# Designing a minibinder against a RelE/ParE family toxin

The target is a type II toxin-antitoxin system RelE/ParE family toxin from Alphaproteobacteria.

Target sequence: MRRRRLVIAPEAEADLVEIEEQLLRVASSRTTNAFLGRIFAFLGGLQTASERGHRRDDIRRRLRIIGFERRLTIAFAVHEDRVDILRVFRAGRDWEAEFDEG

Starting binder sequence: DEFVVSIGPDGRLTIEFTDNNGNVTRLTLSKLPSDEDLGEFMRLLFKLRRLERAGLEDSEAYSEALEELEEKKAEFVEENQ

Predicted structure:
Amino acid sequence: MRRRRLVIAPEAEADLVEIEEQLLRVASSRTTNAFLGRIFAFLGGLQTASERGHRRDDIRRRLRIIGFERRLTIAFAVHEDRVDILRVFRAGRDWEAEFDEG
Amino acid sequence: DEFVVSIGPDGRLTIEFTDNNGNVTRLTLSKLPSDEDLGEFMRLLFKLRRLERAGLEDSEAYSEALEELEEKKAEFVEENQ
């Protein structure tokens, strides 16, 4: 079984913190924790099933995009030994515009 | 200052991160926790990292989050024998 290290970029960490903060405004901490837990379990799964989602090499080399529960768009890059979680966007966000520079 | 997550063949999570002093900490969860427990653990860890980056290790918020993280850690990192 091929397994890659999962590295969460600082920008993705910040995205997740913002998602947490938004959820706590409208949901219990229990509900928020459960959703975050599902996110991290999903991200962990990308270590062994890394070549999922849709390739968007047109935007950035090695970029892949995958949806999560129709609530998030996860941008990640797959390398030989590593999967980088680059950004985590809320659904409905024009994430492509935010990726142009990088 | 990387934050690394690793899943072993048995599905157990290992979390590795570098603190402000350059020390690498490696934690292996003895069992995949419930979604709620995992979410709470990661939320506390991210909170501590934010406070460290802000230089707020002496704050009450940091001490409280650290205490909560240590309690949660004992539930599923400290394991059998």

Every structure and outcome here is a computed prediction, with no experiment behind it.

## 1. V4T and T14I

There is reason to expect that V4T with T14I leaves binding about as strong as in the parent, meaning the best design so far. In the binder's first strand, Val4 rests against target Arg5, while the similarly shaped threonine touches target Val7 instead. Position 14, in the second strand, makes no lasting target contact with either side chain. The starting design remains the parent.

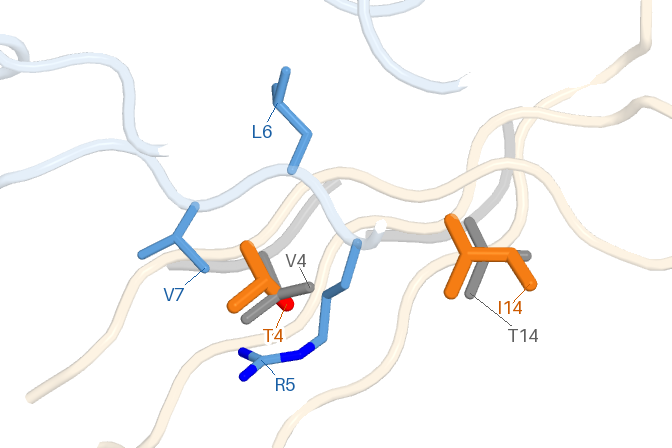
V4T and T14I near target Arg5, Leu6 and Val7, with old side chains gray, new ones orange and target residues blue. In every panel, a dashed line is a polar contact in that particular model; the text goes by what most predictions agree on, which may be fewer bonds.

## 2. E2T, V4A and R50P

Should E2T, V4A and R50P be made, recognition of the target is predicted to deteriorate. In the parent, Glu2 grazes target Arg5 and Val7, Val4 meets target Arg5, and Arg50 lies against target Val17. The mutant has no reliable placement and is dropped. Proline may disrupt the binder's first helix at position 50, but that swap is not tested alone.

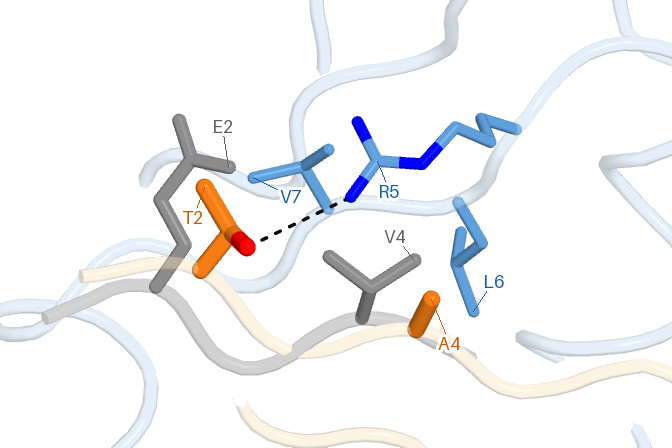
V4A and E2T beside target Arg5, Leu6 and Val7.

## 3. R50K

As long as R50K is included, the binder is expected to track the parent closely. Lysine keeps the positive charge and trades contact with target Val17 for a salt bridge to target Glu21. Elsewhere, binder Arg43 loses its bridge to target Glu20, and binder Asp35 leaves target Ala34. Gain and losses may cancel, and the parent stays.

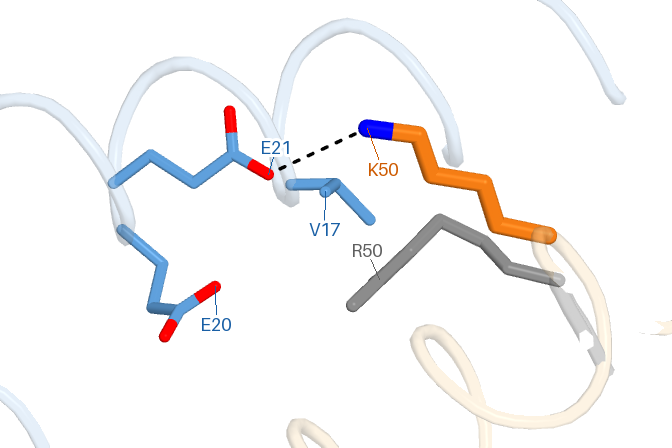
R50K with target Val17, Glu20 and Glu21.

## 4. D35S and E40D

With D35S and E40D, predicted affinity declines from the parent's. Both sit in the binder's first helix, where Asp35 touches target Ala34, Gly37 and Arg38, and Glu40 touches target Asn33. The shorter replacements might reach less well, but the modelled complex is too uncertain to show this. Neither is kept.

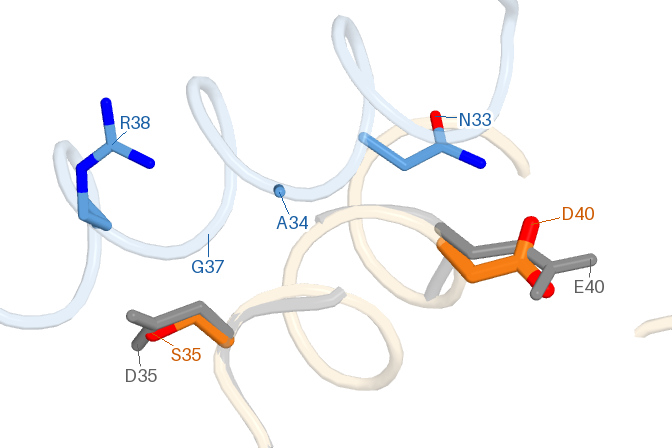
D35S and E40D near target Asn33, Ala34, Gly37 and Arg38.

## 5. E36Q

The E36Q swap can be expected to make binding neither stronger nor weaker. Glu36, in the first helix, forms a salt bridge with target Arg30. Neutral glutamine instead hydrogen-bonds to that arginine's backbone and touches target Asn33, which binder Glu40 leaves. The charge therefore seems dispensable when a polar side chain of equal length replaces it. The parent is unchanged.

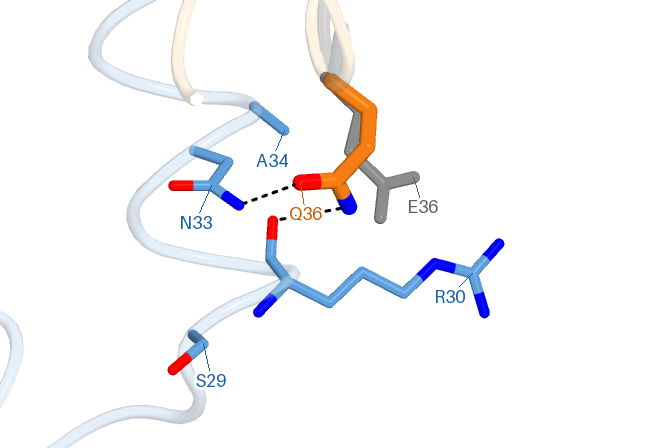
E36Q with target Arg30, Asn33 and Ala34.

## 6. I7K and R49F

If I7K and R49F are made, predicted recognition worsens. Ile7, in the first strand, lies against target Gly44. Lysine loses that contact, though backbone hydrogen bonds link it to target Arg3 and Gln47. In the first helix, Phe49 still touches target Glu13 but cannot form the salt bridge that Arg49 makes. Either loss could be responsible, and both swaps are discarded.

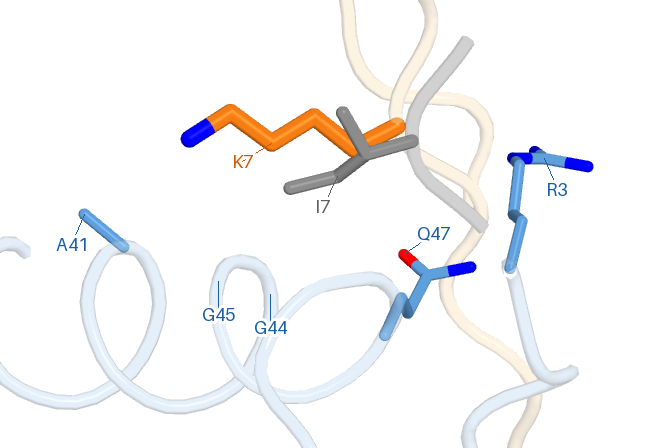
I7K near target Arg3, Gly44 and Gln47.

## 7. E36D and E40D

Carrying E36D and E40D, the binder is expected to underperform the parent. Each swap keeps the charge but removes a methylene, from side chains that reach target Arg30 and Asn33 respectively. Length may matter more than charge here, although no trustworthy pose emerges to confirm it. The mutant is set aside.

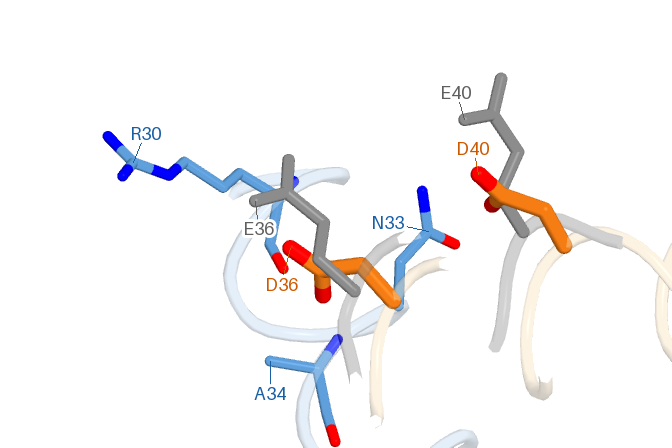
E36D and E40D, laid onto the parent's pose, near target Arg30, Asn33 and Ala34.

## 8. F3G, I7Y and E40D

For F3G, I7Y and E40D, computed affinity falls below the parent's. Glycine removes the ring that binder Phe3 sets against target Ile8, and tyrosine adds bulk opposite target Gly44. The mutant cannot be placed with confidence and is dropped. All three mutants containing E40D share that uncertainty, which makes the swap suspect without isolating it.

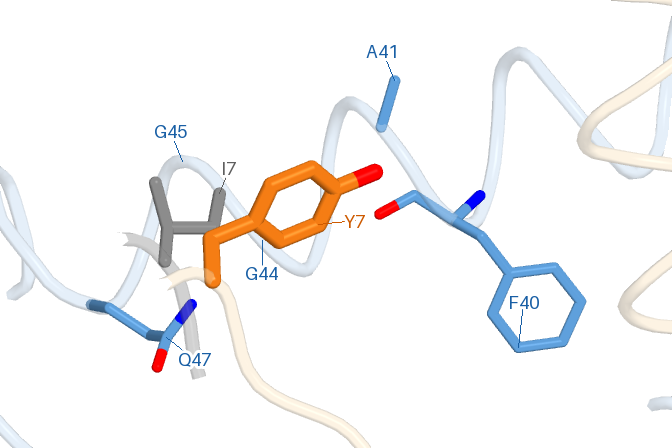
I7Y, laid onto the parent's pose, near target Phe40, Gly44 and Gln47.

## 9. F46Y and R50Q

There is reason to expect that F46Y with R50Q makes binding far stronger. In the first helix, Phe46 lies among target Glu13, Leu16, Val17 and Phe40. Tyrosine keeps these neighbors except Leu16 and adds a hydrogen bond to target Glu20. Gln50 retains contact with target Val17 and hydrogen-bonds to target Glu13. Both plausibly suit a surface that mixes hydrophobic and acidic groups.

The pose also shifts: binder Val5 gains contact with target Gln47, while binder Asp35 leaves target Ala34 and Gly37. Credit cannot be divided between the swaps. This mutant becomes the parent.

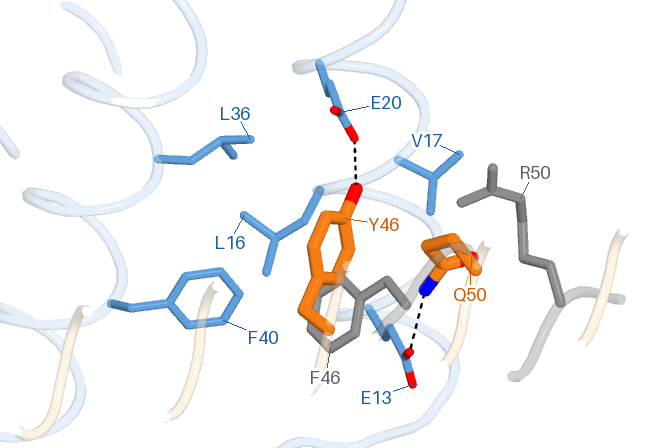
F46Y and R50Q among target Glu13, Leu16, Val17, Glu20 and Phe40.

## 10. T25V

Should T25V be made, recognition is predicted to improve. Position 25, in the third strand, has no persistent target contact before or after, so direct contacts do not explain the gain. Valine may steady the binder's sheet, and a like-charge approach between binder Asp1 and target Glu13 disappears. The swap is carried forward.

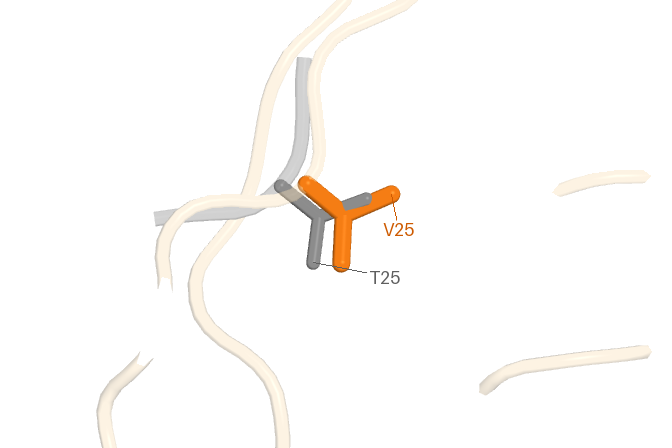
T25V, with no target residue close enough to be drawn.

## 11. V5A, S6E and R43L

With V5A, S6E and R43L included, the binder is expected to fall far short of the parent. Ala5 keeps its backbone pairing with target Leu6 but loses valine's close contacts with target Leu6 and Gln47. Glu6 touches target Arg5, as serine does. In the first helix, Leu43 keeps arginine's neighbors, target Asn33, Leu36, Gly37 and Phe40, but lacks its charged tip. These modest changes do not readily explain so large a drop. The parent stays.

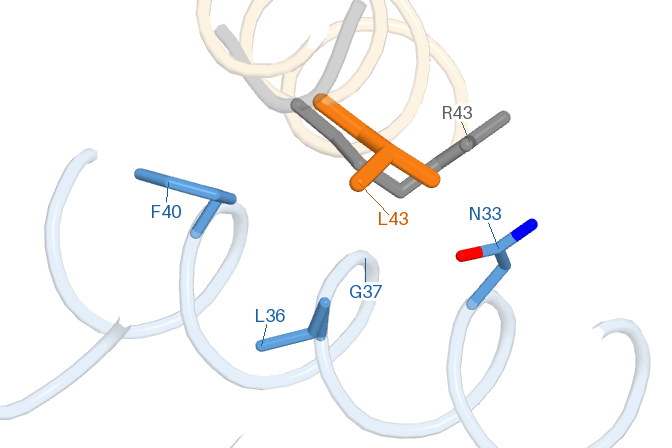
R43L facing target Asn33, Leu36, Gly37 and Phe40.

## 12. V4T, V5A and R53K

With V4T, V5A and R53K, predicted affinity improves on the parent's. Thr4 keeps contact with target Val7 but leaves target Arg5. Ala5 stays paired with target Leu6 but leaves target Gln47, which now meets binder Ser6 and Ile7. Binder Gly8 gains a backbone hydrogen bond to target Arg3, so the strand may be seated better. In the first helix, Lys53 preserves the salt bridge to target Glu13.

The gain comes although binder Tyr46 loses its bond to target Glu20. It also suggests that V5A alone does not account for mutant 11. All three swaps enter the new parent.

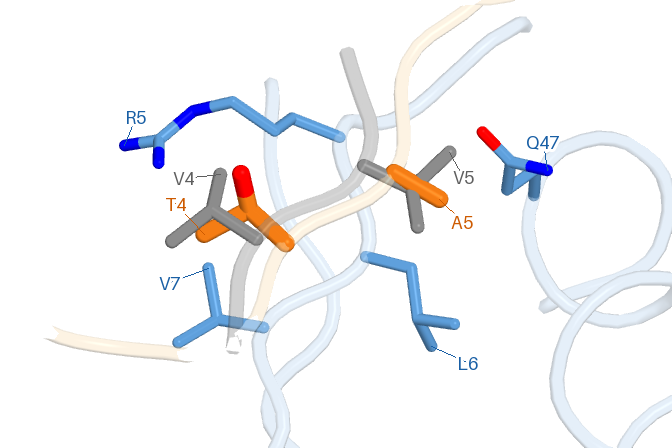
V5A and V4T beside target Arg5, Leu6, Val7 and Gln47.

## 13. I7V, T14I and L45V

Together, I7V, T14I and L45V can be expected to make binding far weaker. Ile7 touches target Arg3 and Gln47, whereas the shorter valine reaches only Arg3. The new backbone bonds at binder Ser6 and Gly8 vanish too. Positions 14 and 45 make no sustained target contact, and T14I is tolerated in mutant 1. Lost reach at position 7 is one candidate cause, and valine's poor fit in the first helix is another. None is kept.

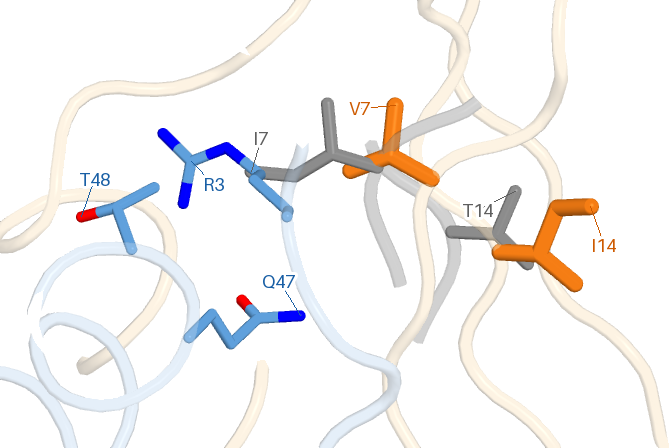
I7V and T14I, with target Arg3, Gln47 and Thr48.

## 14. F3M

If F3M is made, predicted recognition deteriorates sharply. Methionine, in the loop before the first strand, keeps the backbone hydrogen bond to target Ile8 but loses the ring's contact with that residue. Farther along, binder Ser6 and Ile7 release target Gln47, and binder Gly8 releases target Arg3. Because this swap stands alone, it suggests that the ring anchors the whole strand. Phe3 stays.

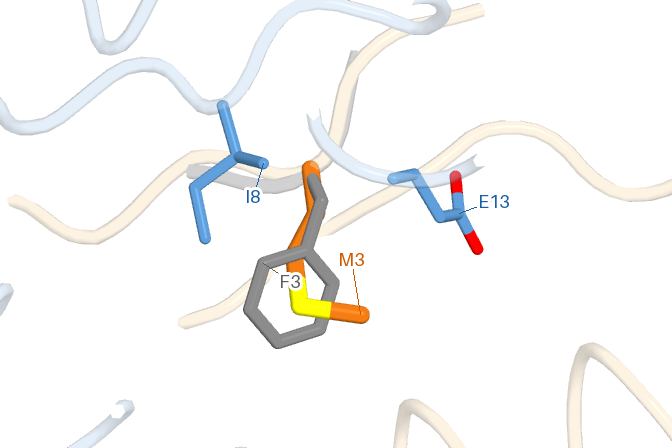
F3M near target Ile8 and Glu13.

## 15. S6E, L32I and L66E

As long as S6E, L32I and L66E are included, the binder is expected to trail the parent. Glu6 gains a salt bridge to target Arg5 but loses serine's backbone bond to target Gln47, and the contacts at binder Ile7 and Gly8 thin out. Ile32, in a loop, only brushes target Arg3. Position 66, in the second helix, has no regular target contact, though a charge there could unsettle the fold. The new bridge apparently cannot offset the other changes, and the parent stays.

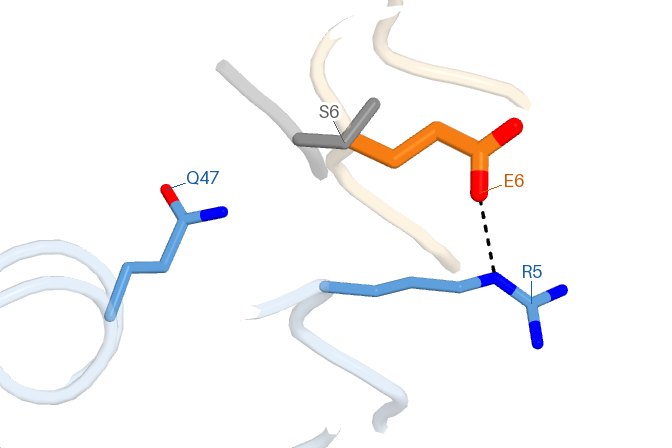
S6E with target Arg5 and Gln47.

## 16. K47Q

With K47Q, computed affinity declines from the parent's. Binder Lys47, in the first helix, forms a salt bridge with target Glu20, while glutamine holds no lasting target contact. Binder Tyr46 regains its hydrogen bond to Glu20, but this seems not to replace the charge pair. Lys47 stays.

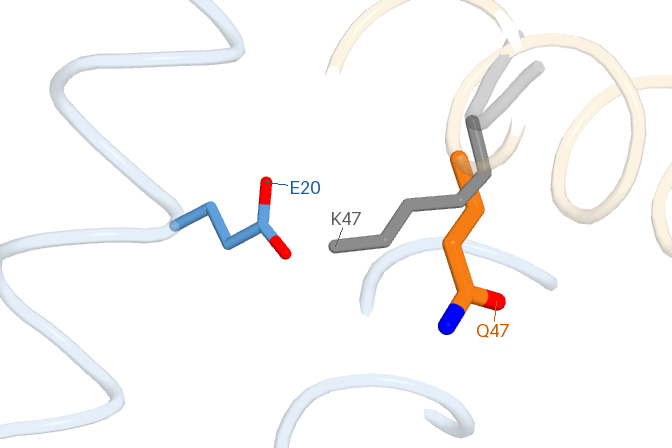
K47Q opposite target Glu20.

## The resulting design

Mutant 12 is the overall best, carrying V4T, V5A, T25V, F46Y, R50Q and R53K. Its interface is modelled with confidence, and it is predicted to bind far better than the starting design.

Final binder sequence: DEFTASIGPDGRLTIEFTDNNGNVVRLTLSKLPSDEDLGEFMRLLYKLRQLEKAGLEDSEAYSEALEELEEKKAEFVEENQ

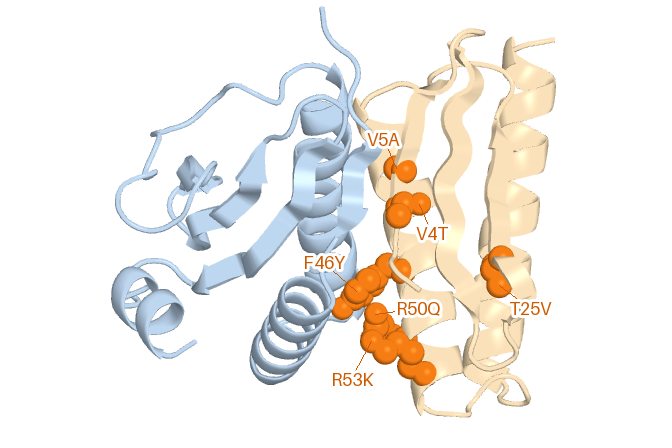
The final complex, with the target pale blue, the binder pale orange and side chains that differ from the start as orange spheres.

## What this target wants

The predictions favor a binder strand paired with target Leu6 and Ile8. Binder position 3 prefers an aromatic ring against target Ile8. Small residues are accommodated at binder positions 4 to 6, and isoleucine at position 7 reaches target Arg3 and Gln47.

They also favor a helix that sets binder Met42, Arg43 and Tyr46 against target Phe40, with Tyr46 also covering target Leu16. The target's acidic residues suit positive or hydrogen-bonding partners: binder Lys47 for Glu20, and binder Arg49, Gln50 and Lys53 for Glu13. Away from the interface, valine is preferred to threonine at binder position 25.

The clearest things to avoid are losing the ring at binder position 3 and neutralizing position 47. Replacing Ile7, Arg43 or Arg49, introducing Glu6 or Asp40, and putting proline in the helix are also disfavored, though only on the evidence of combined swaps.